Designing an antibody against the PH domain of human PLEKHF2

The surface this binder covers is a stretch of beta strands and adjoining loops, rich in lysine and arginine, on the PH domain of human pleckstrin homology domain-containing family F member 2. The binder is an antibody Fv. Every structure and binding outcome here is predicted, and none is measured.

Target sequence: VLIGEGVLTKLCRKKPKARQFFLFNDILVYGNIVIQKKKYNKQHIIPLENVTIDSIKDEGDLRNGWLIKTPTKSFAVYAATATEKSEWMNHINKCVT

Starting binder: VH: QVQLVQSGAEVKKPGASVKVSCKVSGYTDDIAAMHWVRQAPGKGLEWMGGFNLILRKSIYAQKFQGRVTMTEDTSTDTAYMELSSLRSEDTAVYYCATSPWIELSSSAFAPWGQGTLVTVSS VL: QSVVTQPPSVSAAPGQKVTISCSGSSSNIGKNGVSWYQQLPGTAPKLLIYDNNKRPSGIPDRFSGSKSGTSATLGITGLQTGDEADYYCGTYDSSLKGNVFGGGTKLTVL

A model of the two together, with the target as the first chain:
Amino acid sequence: VLIGEGVLTKLCRKKPKARQFFLFNDILVYGNIVIQKKKYNKQHIIPLENVTIDSIKDEGDLRNGWLIKTPTKSFAVYAATATEKSEWMNHINKCVT
Amino acid sequence: QVQLVQSGAEVKKPGASVKVSCKVSGYTDDIAAMHWVRQAPGKGLEWMGGFNLILRKSIYAQKFQGRVTMTEDTSTDTAYMELSSLRSEDTAVYYCATSPWIELSSSAFAPWGQGTLVTVSS
Amino acid sequence: QSVVTQPPSVSAAPGQKVTISCSGSSSNIGKNGVSWYQQLPGTAPKLLIYDNNKRPSGIPDRFSGSKSGTSATLGITGLQTGDEADYYCGTYDSSLKGNVFGGGTKLTVL
Repeated sequence: VLIGEGVLTKLCRKKPKARQFFLFNDILVYGNIVIQKKKYNKQHIIPLENVTIDSIKDEGDLRNGWLIKTPTKSFAVYAATATEKSEWMNHINKCVT
Repeated sequence: QVQLVQSGAEVKKPGASVKVSCKVSGYTDDIAAMHWVRQAPGKGLEWMGGFNLILRKSIYAQKFQGRVTMTEDTSTDTAYMELSSLRSEDTAVYYCATSPWIELSSSAFAPWGQGTLVTVSS
Repeated sequence: QSVVTQPPSVSAAPGQKVTISCSGSSSNIGKNGVSWYQQLPGTAPKLLIYDNNKRPSGIPDRFSGSKSGTSATLGITGLQTGDEADYYCGTYDSSLKGNVFGGGTKLTVL
């Protein structure tokens, strides 16, 4: 069941990148934003089992962020507003508990 | 296929510095941190520190604080470890290794570089 | 001295099982995930187990890991002569704020 969706900024090694995220009750999915509808981007599917999240302190231009830790990797994402961050973290926490 | 290729062996005198390079090829977004581990001849593995490639922050083992600097040149995909004030007991093979976790407390390293022998002799 | 300890050596015959222990404390193994590495002579370490009991792709299931309290164990079944190597556990120590390795265990296959 789809819980929510939106664009978050994901930190990557060279530069931050916008990614489309979809939260389902049991998985989190993200991929490249489809700009021209003809391009299918590589999707990443993360089972929520054993996922944890932690808030990240605001620092300079990097604001409203949290860490997503999975059994195979971790990454940081940033929302446009503090309200959006809070809503995302609350929804993810409900799915992982 | 992420591969880590390190610079060649070095011979240094006591008091000198050494800077070991670790070039990443086959980069993916899943590489989040670079760790440096050394092994003296006949001895075990010793963690020296890590550099978060995403947040660009480092943490060093207490033993090496003040003597070690870990950096990364994003334009060349090359990480560096510099150790200063070398002593004979710094003779070791120095390895770089990656981690897919941003937090340095997630202690699992793969892949590893091939190692760089640094010999400190007078 | 490492804050996590391993026996210096273990041995077993081909085809048998061996276990290698890693003993720590509440600030390291008791709190944080444990990894295991194999180091064949003259080579870099290779990750066998992470997060206590997970195998990376390409590691056969005859390698297993577990953790209880402040101790961790690597299990190797169906021993082969190619398994002769040094084995290291690793974890994060929250008091030292750094990663630590055990002293290593030499496995001999008799």

Binder residues carry H: for the heavy chain or L: for the light chain, and target residues have no prefix. Numbering runs sequentially along each chain and follows no antibody scheme.

At the start, CDR-H3 lies along the target from L67 to A76. CDR-H1, CDR-H2 and the heavy framework gather around L11 to R19, with further salt bridges to E59 and K73. Each candidate is built on the current lead, the best design so far, and its replacements carry forward only if it takes the lead.

1. Problem: How does the L:K54R candidate stack up against the starting design on predicted binding? Solution: It comes out ahead and becomes the current lead. In CDR-L2, the lysine only grazes P71, whereas the arginine rests against it. L:Y50 also gains a hydrogen bond to the P71 backbone. Arginine's broad, flat tip probably offers the proline ring a better surface.

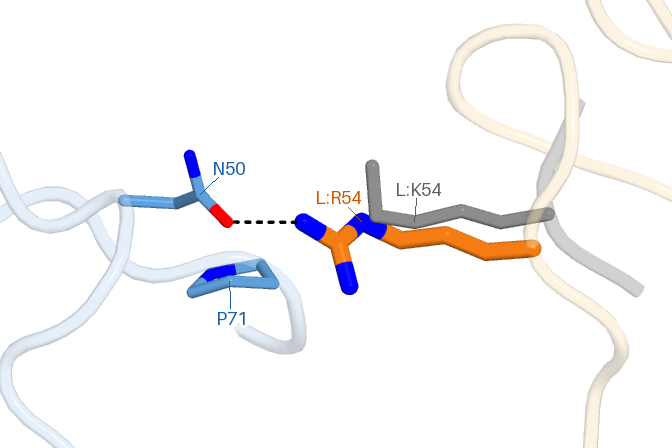
L:K54R near target N50 and P71, with the old side chain gray, the new one orange and target residues blue. Each close-up shows one of several predicted models, with close polar atoms joined by dashes; the discussion ignores those that don't recur across predictions.

2. Problem: What happens to predicted binding when the binder carries H:I102S, H:E103R and L:Y50V? Solution: It deteriorates sharply, and the binder cannot be placed reliably on the target. In the current lead, CDR-H3's H:I102 lies against L67, S74 and F75, while H:E103 touches K69 and hydrogen-bonds to S74. The framework residue L:Y50 bonds to the P71 backbone. Lost hydrophobic bulk, a reversed charge and a missing hydroxyl could each matter, and this candidate cannot separate them.

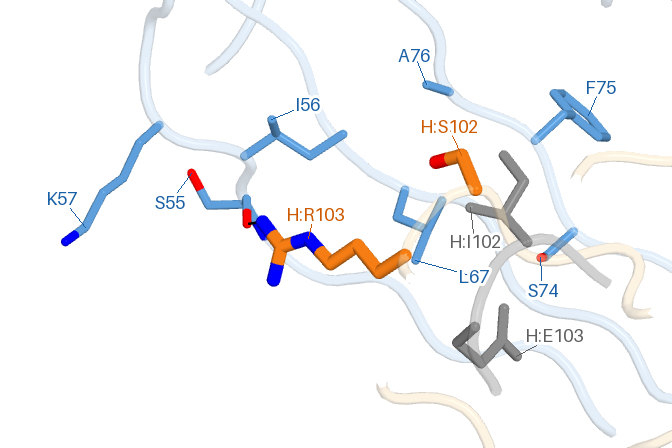
H:I102S and H:E103R, with target residues including L67, S74, F75 and A76.

3. Problem: After H:L55K, how well is the binder expected to bind? Solution: Less well than before. This CDR-H2 leucine brushes L11, but the lysine finds no lasting partner. CDR-H3 also loses the contacts of H:P100 with T72 and H:I102 with L67. A charged side chain is probably a poor neighbor for the nonpolar L11.

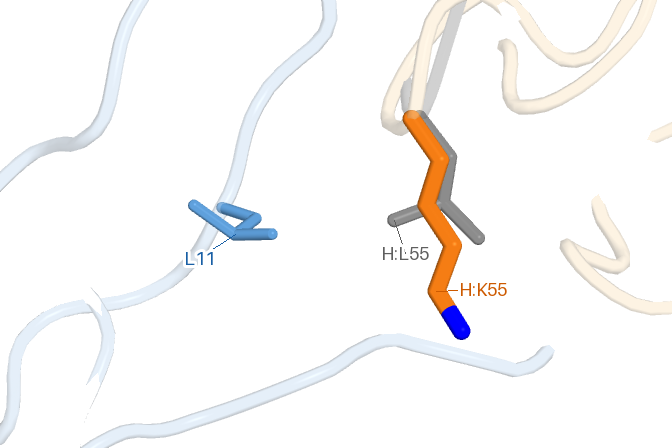
H:L55K beside target L11.

4. Problem: Where does the H:E103S candidate stand relative to the current lead in predicted binding? Solution: Far behind, with no dependable bound structure. The glutamate in CDR-H3 reaches both K69 and S74. Serine can form hydrogen bonds, but it is much shorter and uncharged, so the loss may reflect reach, charge or both.

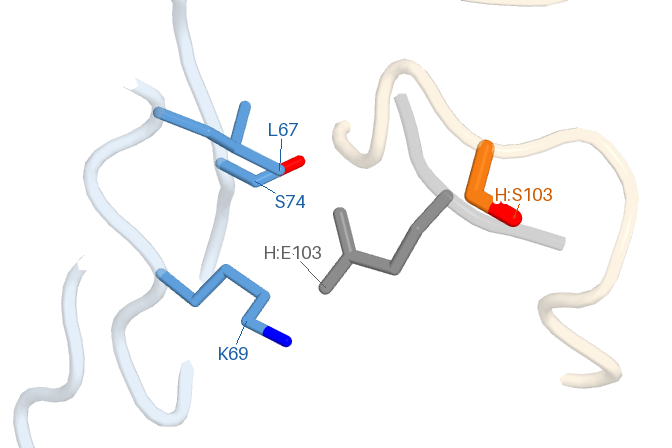
H:E103S with target L67, K69 and S74.

5. Problem: How does H:E103N stack up against the current lead on modelled binding? Solution: It falls far behind, and its position on the target is uncertain. Asparagine is longer than serine and has a polar amide, yet it is still neutral and shorter than glutamate. Polarity alone seems insufficient beside S74 and the positively charged K69.

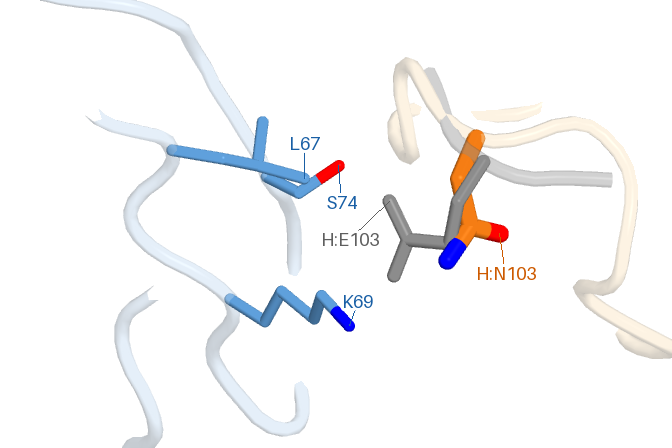
H:E103N with target L67, K69 and S74.

6. Problem: What happens to predicted binding with H:P100K, H:I102L and H:A110D, all in CDR-H3? Solution: It improves, and this candidate becomes the current lead. H:K100 gives up the proline's contact with T72 but keeps K73 and the backbone-to-backbone hydrogen bond with S74. H:L102 retains the isoleucine's contacts and adds A76. Neither residue at H:110 engages the target consistently. Leucine's different branching may fit the strand better, but the gain belongs to the three replacements together.

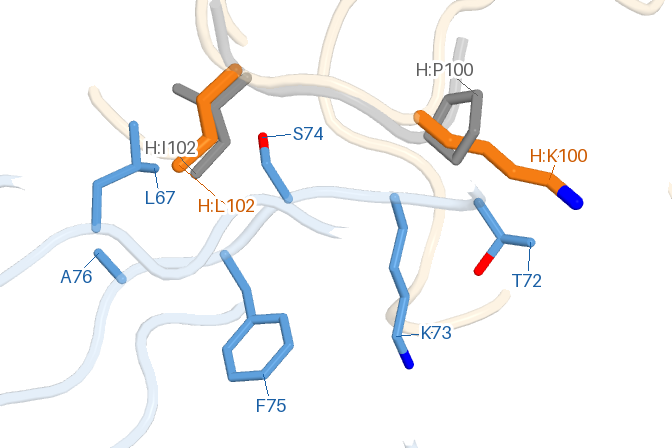
H:I102L and H:P100K with target L67 and T72 through A76.

7. Problem: After L:Y50V alone, how well is the binder expected to bind? Solution: About as well as before, so the current lead keeps its tyrosine. Valine loses the hydrogen bond to the P71 backbone, while H:W101 gains contact with P71, perhaps in compensation. This suggests that the heavy-chain replacements drive the loss in candidate 2, although that candidate has a different CDR-H3 background.

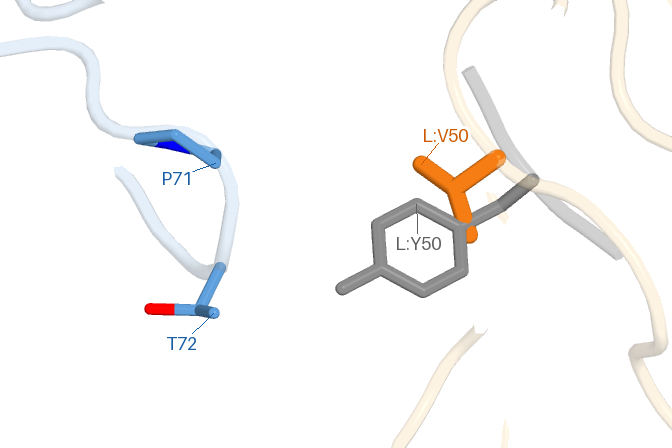
L:Y50V near target P71 and T72.

8. Problem: Where does the H:L55F candidate stand relative to the current lead in predicted binding? Solution: Ahead, and it takes the lead. Where leucine only skims L11, phenylalanine settles against both L11 and L62. The larger ring probably lets CDR-H2 bury more of this nonpolar patch, which also fits the result with lysine in candidate 3.

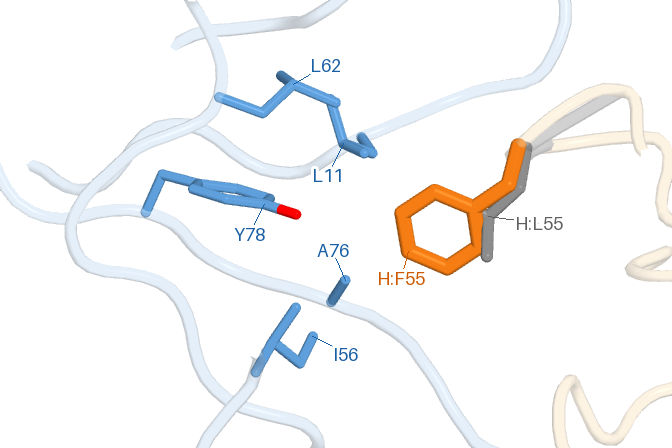
H:L55F among target L11, I56, L62, A76 and Y78.

9. Problem: How does L:R54K stack up against the current lead on computed binding? Solution: It comes in behind. Restoring lysine in CDR-L2 reduces the contact with P71 to a light touch, mirroring candidate 1. Both residues are positive, so arginine's advantage probably lies in its shape.

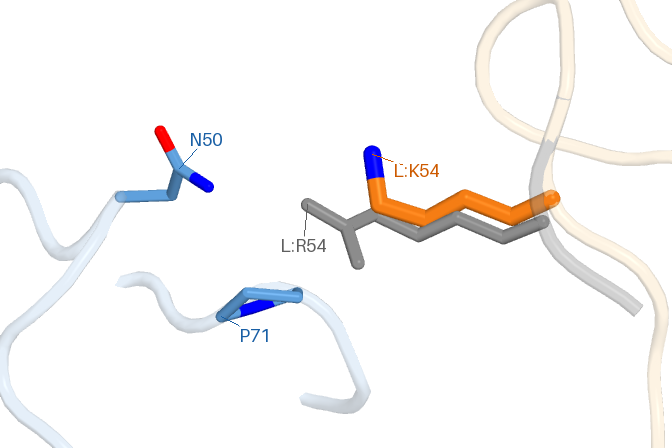
L:R54K near target N50 and P71.

10. Problem: What happens to predicted binding when the binder carries H:K57Y? Solution: It deteriorates greatly. The CDR-H2 lysine forms a salt bridge with E59, and the neutral tyrosine holds on to nothing. H:S106 also loses a hydrogen bond to K69. New contacts of H:F55 with A76 and H:D77 with K14 do not make up the difference, suggesting that the charge pair at E59 is an important anchor.

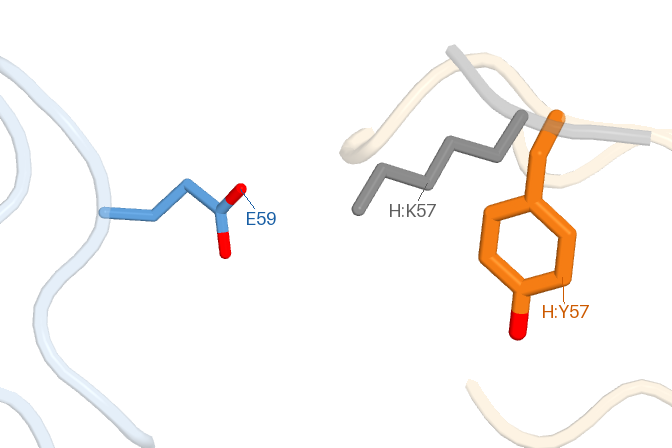
H:K57Y beside target E59.

11. Problem: After H:L53F, how well is the binder expected to bind? Solution: Less well than before. Both leucine and phenylalanine lie against R13 from CDR-H2, but with the ring present H:Y27 loses its own contact with R13. H:D77 gains a salt bridge to K14. The extra bulk may disturb the fit around the arginine, though the contacts do not settle the cause.

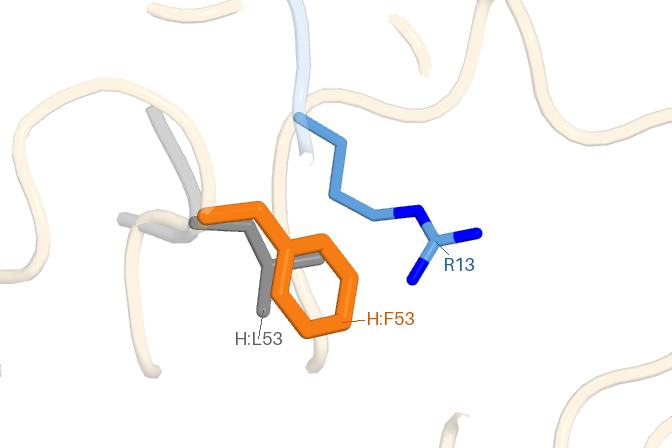
H:L53F beside target R13.

12. Problem: Where does a candidate with H:F55R, H:K100E and H:S106L stand relative to the current lead in predicted binding? Solution: Far behind. H:R55 leaves L11 and L62 to pair with E59, and H:K57 loses that salt bridge. H:E100 keeps the lysine's contacts, while H:L106, in CDR-H3, cannot make serine's hydrogen bond to K69. H:W101 and L:Y50 trade their hydrogen bonds to the T70 and P71 backbones for contacts with P71 and T72, and H:D30 gains a bond to the target's Y30. Giving up a hydrophobic patch for an already paired charge looks costly, but no single replacement can be blamed.

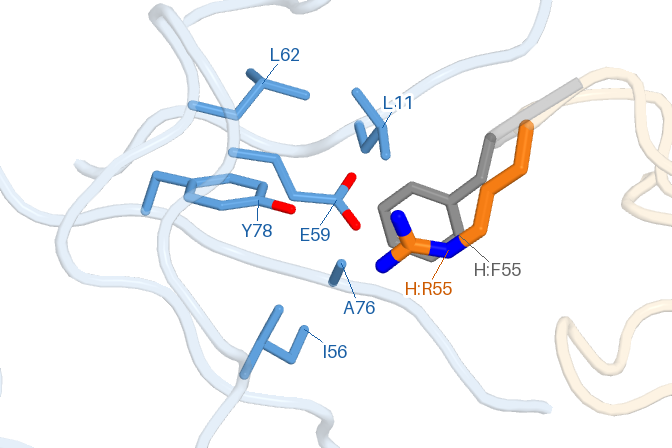
H:F55R with target residues including L11, E59 and L62.

13. Problem: How does H:L102Y stack up against the current lead on modelled binding? Solution: It trails by a wide margin. Tyrosine keeps L67 and the backbone hydrogen bond to S74, but loses the leucine's close fit against S74, F75 and A76. Farther off, H:Y27, H:F55 and H:T74 part from R13, L62 and K14 respectively, though H:D77 pairs with K14. The ring is probably too large for this CDR-H3 site and shifts the binder.

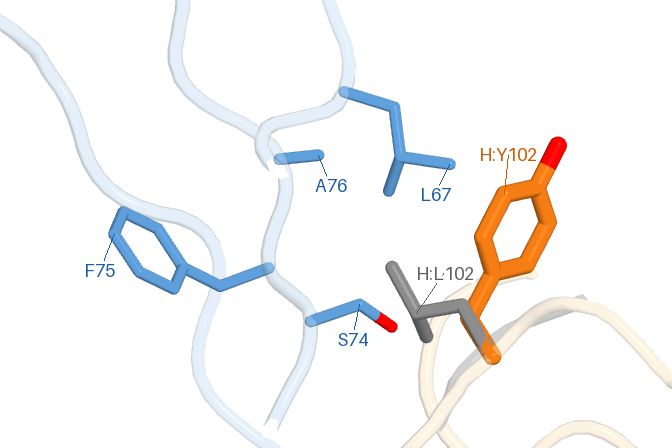
H:L102Y with target L67, S74, F75 and A76.

14. Problem: What happens to predicted binding when the binder carries H:S106W? Solution: It deteriorates. The CDR-H3 serine hydrogen-bonds to K69, which tryptophan only grazes. H:F55 loses L62, while H:W101 picks up P71. As with leucine in candidate 12, a larger, greasier residue gives up the bond, so a small polar group seems better suited here.

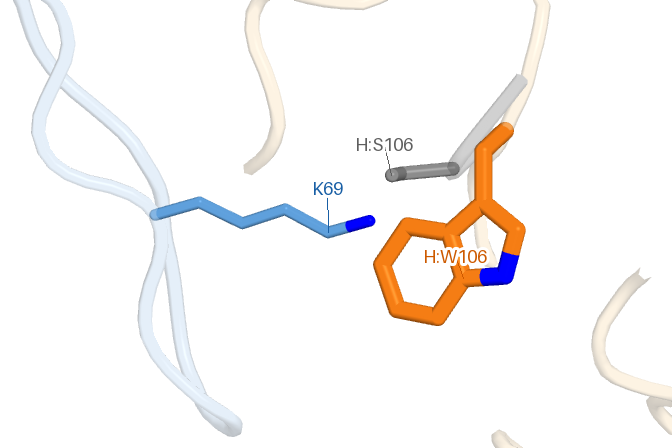
H:S106W beside target K69.

15. Problem: After H:Y27I, H:D30E and H:F55S, how well is the binder expected to bind? Solution: Much less well than before. In CDR-H1, H:I27 loses the tyrosine's contact with R13, while H:E30 preserves the salt bridge to K73. H:S55 reaches neither L11 nor L62. The H:D29 salt bridge to R19 and the H:T74 contact with K14 also go, though H:D77 pairs with K14. Removing two aromatic rings is a plausible cause, but their separate effects are unknown.

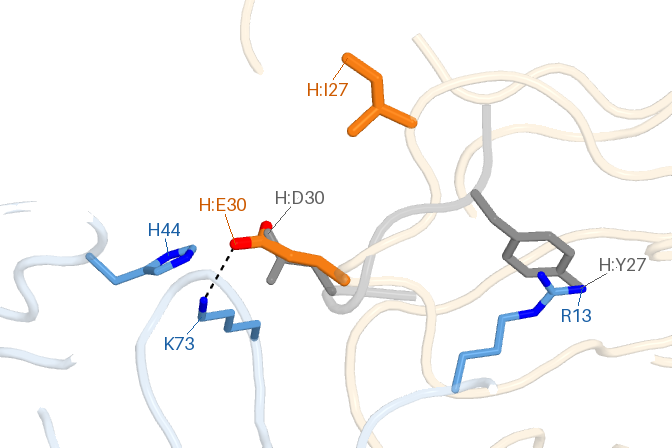
H:D30E and H:Y27I with target R13, H44 and K73.

16. Problem: Where does H:E103R alone stand relative to the current lead in predicted binding? Solution: Far behind. Arginine gains a salt bridge with D54 and touches L67, but gives up the glutamate's hydrogen bond to S74 and brings a positive charge close to K69. H:S106 loses K69 and H:F55 loses L62, despite new contacts of H:D77 with K14 and H:W101 with P71. Taken with serine and asparagine, this suggests that the site favors a long, acidic side chain.

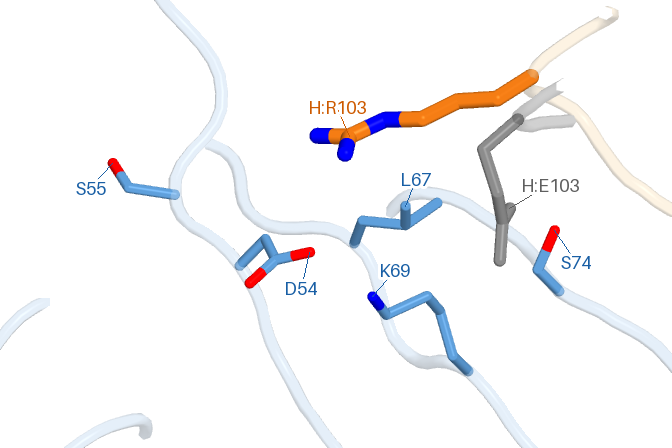
H:E103R with target D54, S55, L67, K69 and S74.

The best design overall is candidate 8, which carries H:L55F, H:P100K, H:I102L, H:A110D and L:K54R. It is predicted to bind far better than the starting design, and its interface is modelled with confidence.

Final binder: VH: QVQLVQSGAEVKKPGASVKVSCKVSGYTDDIAAMHWVRQAPGKGLEWMGGFNLIFRKSIYAQKFQGRVTMTEDTSTDTAYMELSSLRSEDTAVYYCATSKWLELSSSAFDPWGQGTLVTVSS VL: QSVVTQPPSVSAAPGQKVTISCSGSSSNIGKNGVSWYQQLPGTAPKLLIYDNNRRPSGIPDRFSGSKSGTSATLGITGLQTGDEADYYCGTYDSSLKGNVFGGGTKLTVL

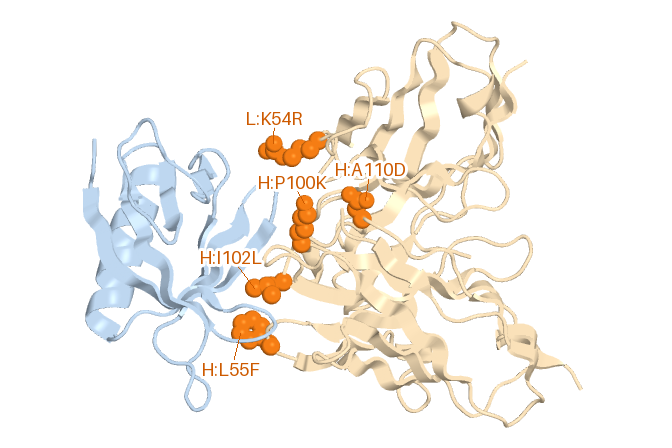
The final complex, with the target pale blue, the binder pale orange and side chains that differ from the start shown as orange spheres.

The predictions favor a CDR-H3 that forms backbone hydrogen bonds with S74, with a medium-sized aliphatic residue at H:102 against L67, F75 and A76. Near K69 they favor glutamate at H:103 and a small hydrogen-bonding serine at H:106. In CDR-H2, they favor phenylalanine at H:55 over L11 and L62, lysine at H:57 opposite E59, and leucine at H:53 beside R13. At P71, arginine at L:54 is preferred to lysine, while L:50 tolerates valine.

The final model also sets the acidic H:D29, H:D30, H:E72 and H:D77 against the target's basic residues, H:Y27 and H:I54 against R13, and H:W101 along T72 to S74, though none is tested alone. The changes to avoid, on these predictions, are shortening H:103 to a neutral residue or reversing its charge, removing the positive charge at H:57, placing charged or small polar residues at H:55, and putting aromatic rings at H:53, H:102 or H:106.